Student: The target is a ParB/Sulfiredoxin domain-containing protein from unclassified Caudoviricetes.

Target sequence: MLDPLTIDPKELGFSWVDETGKYRCWMTERMNRYAERYLKPIVIEVDHDYAKHIFRACGIEQHRLLRITPQVIAQRPVLYVELGDGSHKLVDGNHRYLKASLLGWKDVPAYLFKKKLADDFELDIPPHMNEKCKQHIPSFSGIR

Starting minibinder: MDRERFKERLAELFGEHRAEFVLEFMDVKGMSPRDAVELVASLSGLDVSEEEFDEFLSWLEEQ

In silico complex, binder last:
């Protein structure tokens, strides 16, 4: 297992602090490579309330939104992860999802990682590392 | 400017969802009202007529 504090933050992919205060991180570059080879995209609904949440939580940048075209949204499925409680989380493609919402799209293509598969790509962070890992999040995610 | 009236006029122009994002860009990213409106219109690919949009911008500059 890789030490989270020694990993280049650019290689961590998506990270987030859940409602219990636990730092969570998925290796989204590896997830994308896996999905392109082994998964078939599905369609997920564009929910305006979720898009608003993404805007507030995920460090959205105007210039990235401007560069995203409808073709890119249609051709590059987002990464959609099933959590342990049966709910879902978007771990990659937040700008694409938000752009689709602003364009008025009803749905977008996605790769669904069911919980067992998603766990293979989540970093296993020991409990004693939790507070240190939280200190790594804020600067690149726009959470603050 | 009257924020509630601004939001109402935005919602008339391109719907409540996009109006909310104009306010989000102003509040979260510190954009001016005009810049935020123009950005959301550009991002949204709106089918609102150029005349209707120009009328809105004229109203906005009077606020």
């Amino acid at each position: 297992m890789l030490d989270p504090l020694t990993i280049d933050p650019k290689e961590l992919g998506f990270s987030w602090v859940d409602e219990t205060g636990k730092y969570r991180c998925w290796m989204t570059e590896r997830m994308n490579r896996y999905a392109e080879r082994y998964l078939k995209p599905i369609v997920i609904e564009v929910d305006h309330d979720y898009a608003k949440h993404i805007f507030r939580a995920c460090g959205i940048e105007q210039h990235r939104l401007l560069r995203i075209t409808p073709q890119v949204i249609a051709q590059r499925p987002v990464l959609y992860v099933e959590l342990g409680d049966g709910s879902h989380k978007l771990v990659d493609g937040n700008h694409r999802y938000l752009k689709a919402s602003l364009l008025g799209w009803k749905d977008v293509p996605a790769y669904l990682f069911k919980k067992k598969l998603a766990d293979d790509f989540e970093l296993d962070i020991p409990p004693h590392m939790n507070e240190k890992c939280k200190q790594h999040i804020p600067s690149f995610s726009g959470i603050r | 400017m009257d924020r509630e009236r601004f939001k109402e006029r935005l919602a008339e122009l391109f719907g409540e969802h996009r109006a909310e994002f104009v306010l989000e860009f102003m509040d979260v990213k510190g954009m001016s009202p005009r810049d935020a409106v123009e950005l959301v219109a550009s991002l949204s690919g709106l089918d609102v007529s150029e005349e209707e949009f120009d009328e809105f911008l004229s109203w906005l500059e009077e606020q």

Tutor: Every structure and outcome here comes from computational prediction, not from an assay.

Student: What does changing the binder's Ser44 to Phe do to its affinity for the target?

Tutor: It lowers the predicted affinity sharply. Ser44, on the binder's third helix, hydrogen bonds to the backbone of target Leu102. The mutant has no reliable bound structure, so I can only infer that a bulky ring is a poor substitute for a small polar group so near the target's backbone.

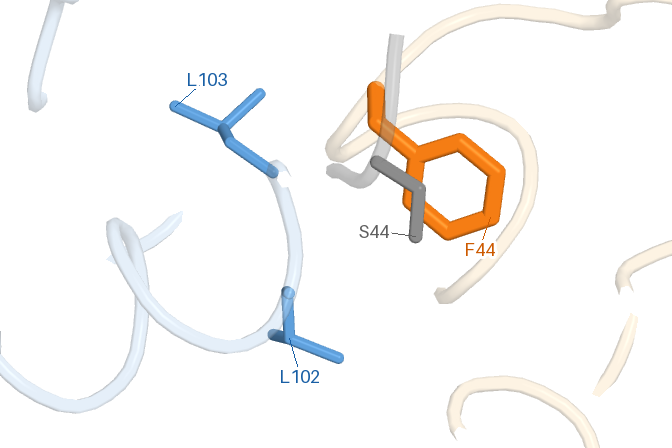
Binder Ser44 to Phe beside target Leu102 and Leu103, with the old side chain gray, the new one orange and target residues blue. In every panel, a dashed line is a polar contact in that particular model; a bond that most other predictions lack is treated as absent in the text.

Student: Does the Leu43 to Asp mutant retain less affinity than the starting design?

Tutor: Yes, far less is predicted. Leu43, also on the third helix, nestles among target Leu65, Leu66, Lys99 and Leu102. With Asp, the binder cannot be placed with confidence. Burying a short, charged side chain among leucines is probably costly, even with a lysine nearby.

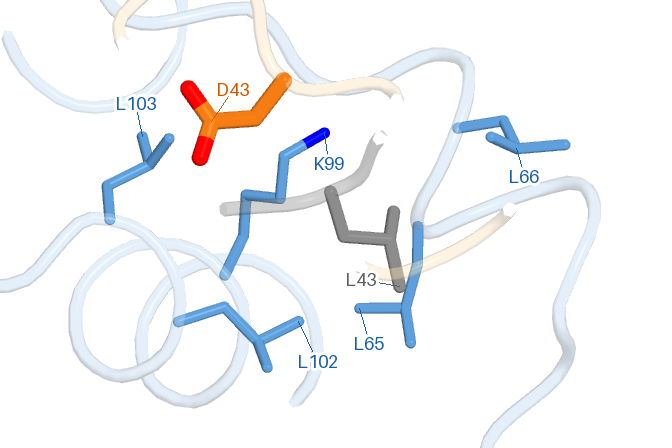
Leu43 to Asp, with target Leu65, Leu66, Lys99 and Leu102.

Student: Could Phe25 to Arg give the binder a tighter hold?

Tutor: No, the modelled hold is looser. Phe25, on the second helix, rests against target Phe55. The mutant's placement is uncertain, but Arg plausibly loses a favorable meeting of aromatic rings and brings charge to an oily surface. We keep the starting design.

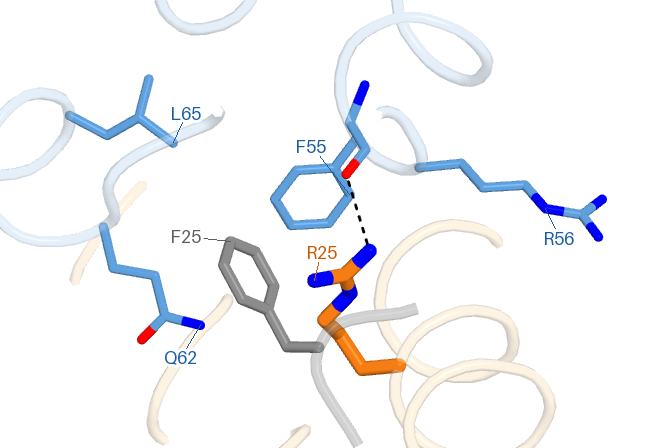
Phe25 to Arg, with target Phe55, Arg56, Gln62 and Leu65.

Student: What does His17 to Phe do to affinity?

Tutor: It raises the predicted affinity. His17, on the second helix, touches and hydrogen bonds to target His48 and Ser101. Phe gives up the hydrogen bonds, stays against both residues and also reaches target Leu102. Covering this patch with a more hydrophobic ring seems to be worth more than those bonds. This mutant becomes the working design.

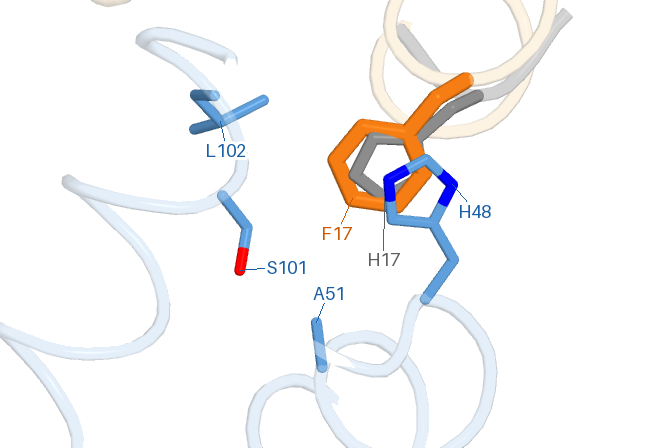
His17 to Phe, with target His48, Ala51, Ser101 and Leu102.

Student: Does the Phe21 to Met mutant retain less affinity than that working design?

Tutor: No, it is predicted to hold much more. One helical turn from position 17, Phe21 lies against target Ala51, Lys52, Phe55, Leu98 and Leu102. Met keeps only Phe55, Leu98 and Leu102, so the gain is not a matter of touching more. Its flexible chain may fit this hydrophobic hollow better than a rigid ring. The working design now carries Phe17 and Met21.

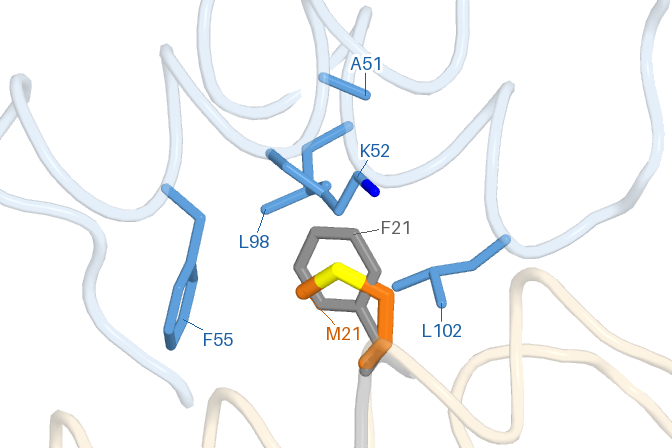
Phe21 to Met, with target Ala51, Lys52, Phe55, Leu98 and Leu102.

Student: Could Phe25 to Trp tighten the hold?

Tutor: No, the computed hold stays similar. In the working design, Phe25 touches target Phe55 and Gln62. Trp keeps Phe55 and trades Gln62 for target Leu65 and Leu102, while binder Met21 loses target Leu98. There appears to be room for a larger aromatic ring, but the gains and losses may cancel. Phe25 stays.

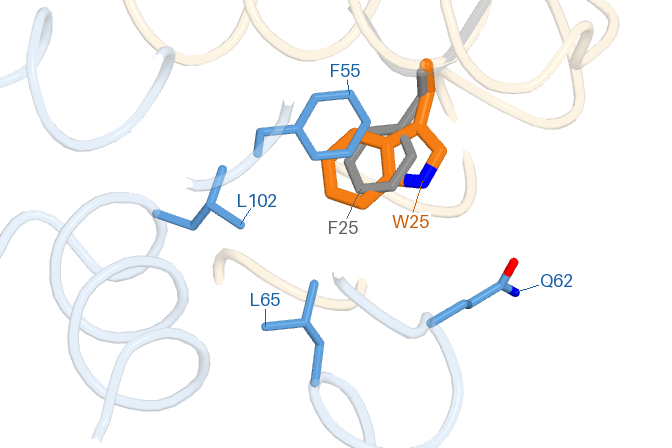
Phe25 to Trp, with target Phe55, Gln62, Leu65 and Leu102.

Student: What does Val40 to Ala do to affinity?

Tutor: It lowers the predicted affinity. Val40, on the third helix, only grazes target Leu102, and Ala makes no consistent contact. Elsewhere, binder Met21 picks up target Lys52 and binder Phe25 loses target Gln62. So faint a contact hardly explains the drop; Val may instead support the binder's own packing.

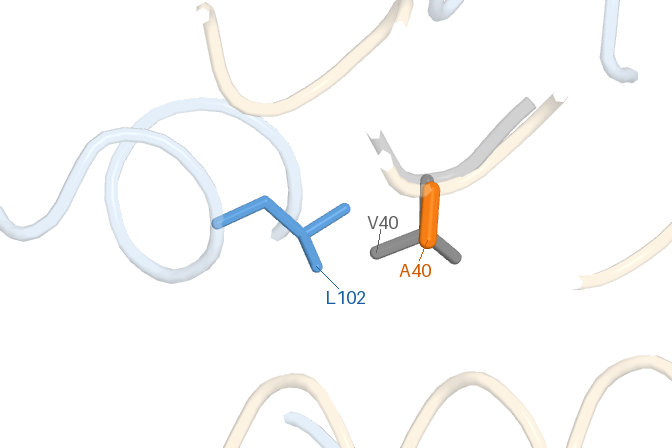
Val40 to Ala, with target Leu102.

Student: Does the Phe17 to Tyr mutant retain less affinity than the working design?

Tutor: No, it is expected to retain about the same. In the working design, Phe17 covers target His48, Ala51, Ser101 and Leu102. Tyr keeps all but Ala51 and adds a hydrogen bond to Ser101, while binder Met21 loses target Leu98. As the comparison with His suggested, the ring's packing seems to matter more than hydrogen bonding. Phe17 stays.

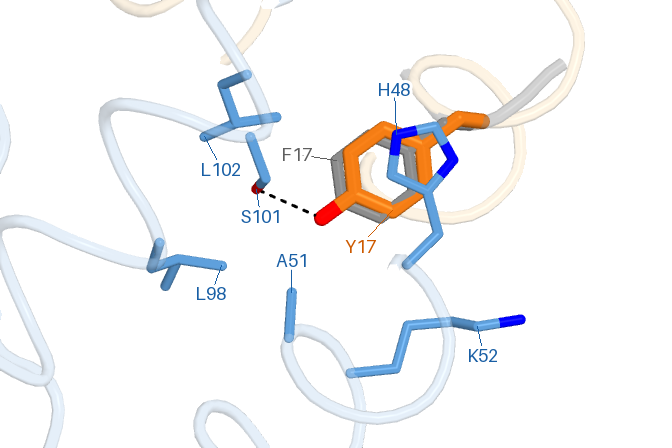
Phe17 to Tyr, with target His48, Ala51, Ser101 and Leu102.

Student: Could Leu43 to Met give a tighter hold?

Tutor: No, the prediction is a looser one. Met meets the same target residues as Leu: Leu65, Leu66, Lys99 and Leu102. Next door, however, binder Ser44 loses its hydrogen bond to the backbone of target Leu102. Being hydrophobic is apparently not enough here, and Leu's branched shape may seat the helix better.

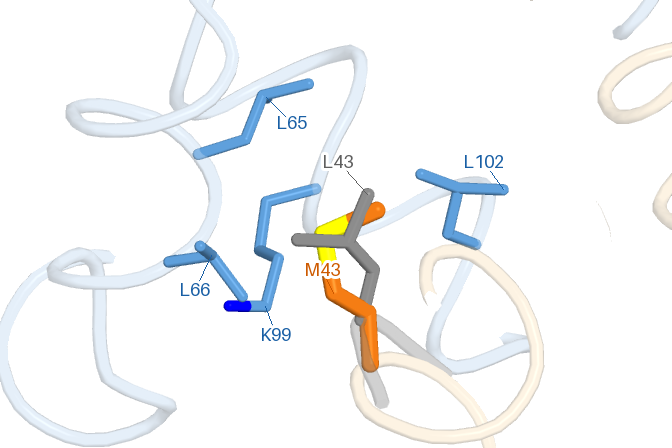
Leu43 to Met, with target Leu65, Leu66, Lys99 and Leu102.

Student: What does Glu24 to Tyr do to affinity?

Tutor: It lowers the predicted affinity greatly. Glu24, on the second helix, lies against target Phe55 and Arg56 and forms a salt bridge with Arg56. The mutant yields no dependable complex. Tyr removes the charge and adds a bulky ring that may not fit, and this change alone cannot separate those effects.

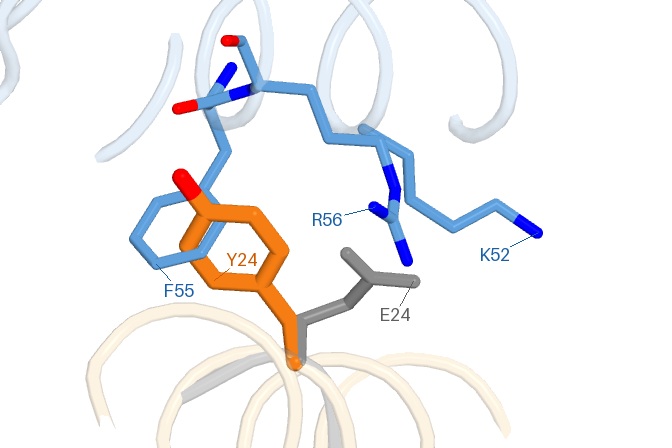
Glu24 to Tyr, with the mutant laid onto the earlier design's pose beside target Lys52, Phe55 and Arg56.

Student: Does the Phe17 to Glu mutant retain less affinity?

Tutor: Yes, far less in the prediction. Glu keeps target His48 but leaves Ala51, Ser101 and Leu102, and binder Arg18 no longer leans on target Leu102. Binder Glu20 gains a hydrogen bond to target His48, and binder Met21 now touches it too. These evidently do not make up for a charged group replacing the ring's nonpolar cover.

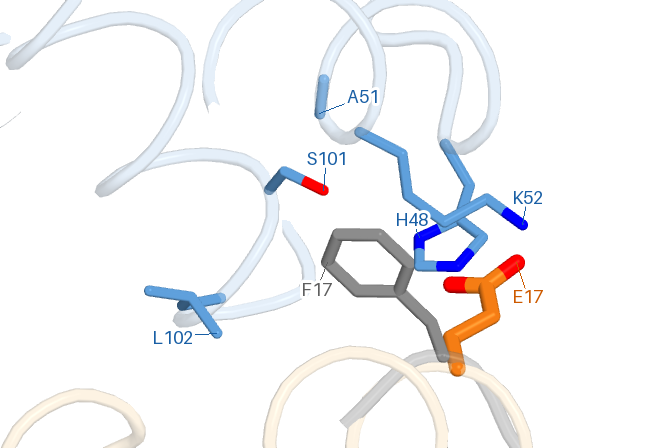
Phe17 to Glu, with target His48, Ala51, Ser101 and Leu102.

Student: Could Met21 to Tyr tighten the hold?

Tutor: No, the modelled hold is much looser. Tyr keeps target Leu98 and Leu102 but abandons Phe55, instead touching and hydrogen bonding to target Ser101. Binder Phe17 loses target Ala51 and Leu102. Binder Arg18 loses its packing against Leu102, though it gains a hydrogen bond to the backbone of target Leu103. Both Phe and Tyr trail Met here, which suggests that a rigid ring crowds this spot.

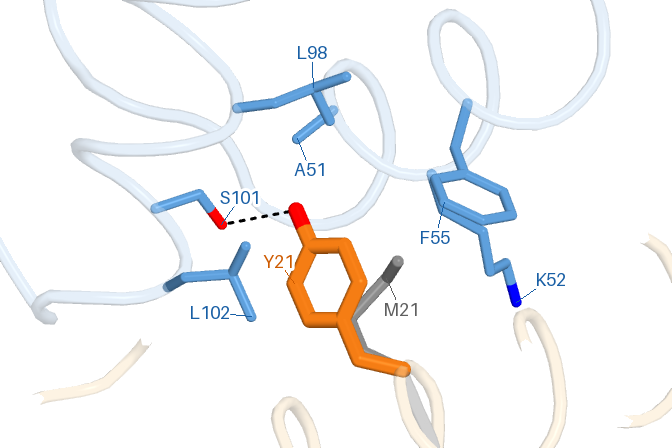
Met21 to Tyr, with target Phe55, Leu98, Ser101 and Leu102.

Student: What does Glu24 to Lys do to affinity?

Tutor: It brings a large predicted drop. Lys keeps target Phe55 and reaches target Ile143, but loses Arg56 and the salt bridge. Binder Phe17 shifts from target Ala51 and Ser101 to Lys52, Phe55 and Leu98, and binder Arg18 stops resting on target Leu102. A positive charge near target Arg56 and Lys52 may push the binder into a different position.

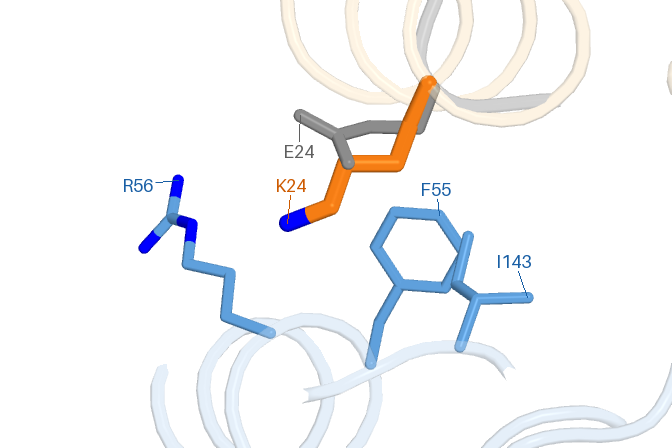
Glu24 to Lys, with the old binder laid onto the new pose beside target Phe55, Arg56 and Ile143.

Student: Does the Phe17 to Asn mutant retain less affinity?

Tutor: Yes, its computed affinity is lower. Asn touches only target His48, with a hydrogen bond through its own backbone. Binder Arg18 loses its packing on target Leu102 and binder Phe25 loses target Gln62, while binder Glu24 gains target Lys52. Like Glu, Asn seems unable to cover the patch, and its lack of charge may explain the milder penalty.

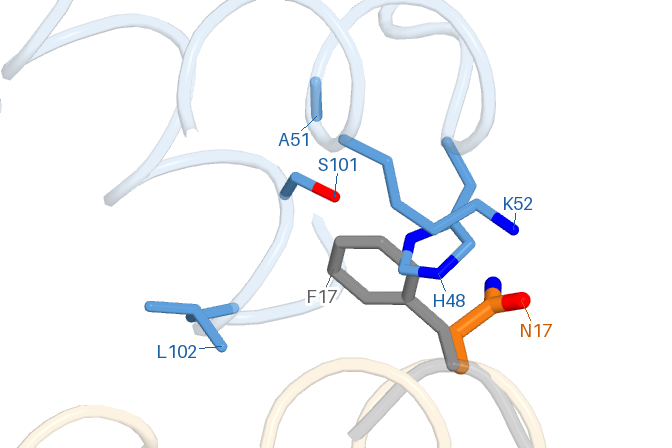
Phe17 to Asn, with target His48, Ala51, Ser101 and Leu102.

Student: Could Glu24 to Leu give a tighter hold?

Tutor: No, the predicted hold stays similar. Leu cannot form the salt bridge, but it stays against target Phe55 and Arg56 and adds Lys52. The bridge thus looks replaceable by nonpolar packing, which points to bulk for Tyr's penalty and positive charge for that of Lys. Glu24 stays.

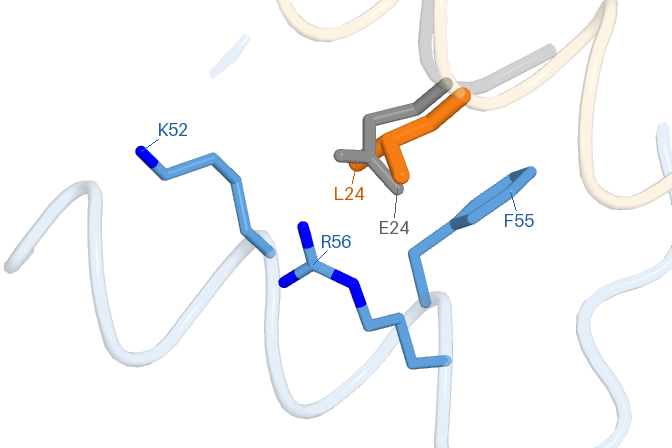
Glu24 to Leu, with target Lys52, Phe55 and Arg56.

Student: What does Phe25 to Leu do to affinity?

Tutor: It lowers the predicted affinity steeply. Leu still touches target Phe55 but loses Gln62. Binder Val28 comes away from target Phe55, binder Arg18 loses its packing on target Leu102, and binder Met21 trades target Leu98 for Lys52. Since Trp is tolerated while Leu and Arg are not, a broad aromatic ring probably steadies this stretch of the interface.

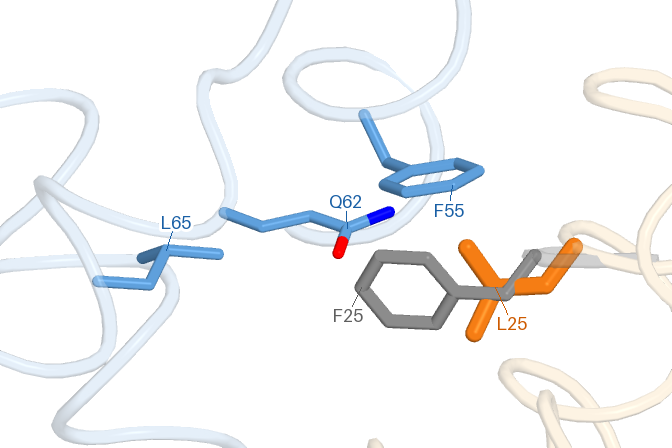
Phe25 to Leu, with target Phe55, Gln62 and Leu65.

Student: Does the Gly45 to Leu mutant retain less affinity?

Tutor: No, about the same is predicted. Gly45, in the loop after the third helix, just brushes target Leu103, and Leu settles against it. Extra contact at this edge seems to add little, so Gly45 stays.

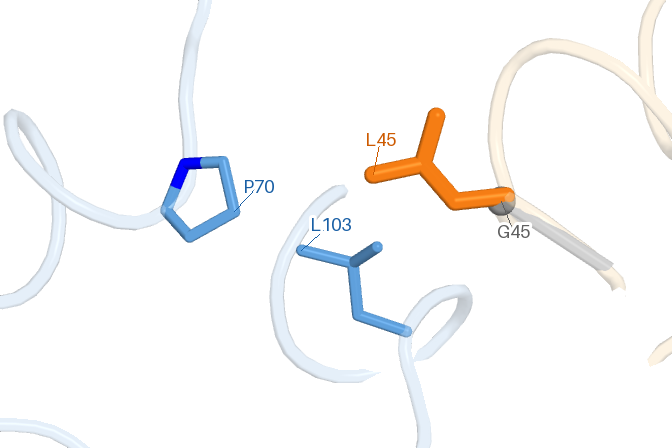
Gly45 to Leu, with target Pro70 and Leu103.

Student: Which design is best overall?

Tutor: The one carrying His17 to Phe and Phe21 to Met. It is predicted to bind far better than the start, with a confidently modelled interface.

Final sequence: MDRERFKERLAELFGEFRAEMVLEFMDVKGMSPRDAVELVASLSGLDVSEEEFDEFLSWLEEQ

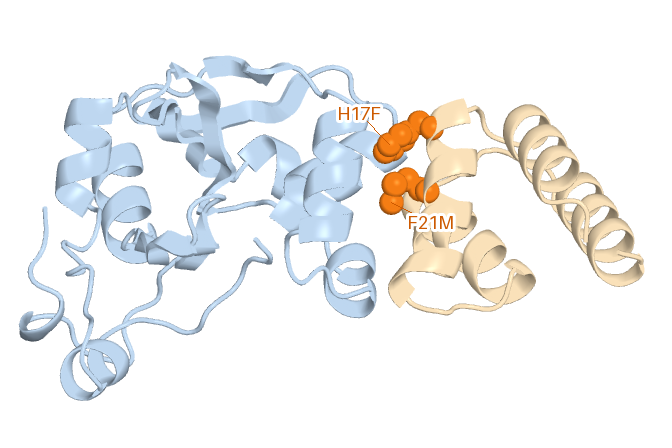
The whole final complex, with the target pale blue, the binder pale orange and the side chains changed from the start, Phe17 and Met21, as orange spheres.

Student: So what does this target want from a binder?

Tutor: The predictions favor well-fitted hydrophobic side chains around target Phe55 and Leu102. On the binder's second helix, that means Phe or Tyr at 17, flexible Met at 21, and Phe or Trp at 25. Position 24, facing target Arg56, takes Glu or Leu. On the third helix, they favor Leu at 43 among the target's leucines, Val over Ala at 40, and small Ser at 44, bonded to the backbone of target Leu102.

Binder Arg18, Glu20, Val28, Lys29 and Leu39 also make contacts, including a salt bridge from Glu20 to target Lys52, but their preferences are untested. The predictions argue against Glu or Asn at 17, rings at 21, Lys or Tyr at 24, Arg or Leu at 25, Asp or Met at 43, and Phe at 44. Throughout, they seem to reward fit more than an added contact or hydrogen bond.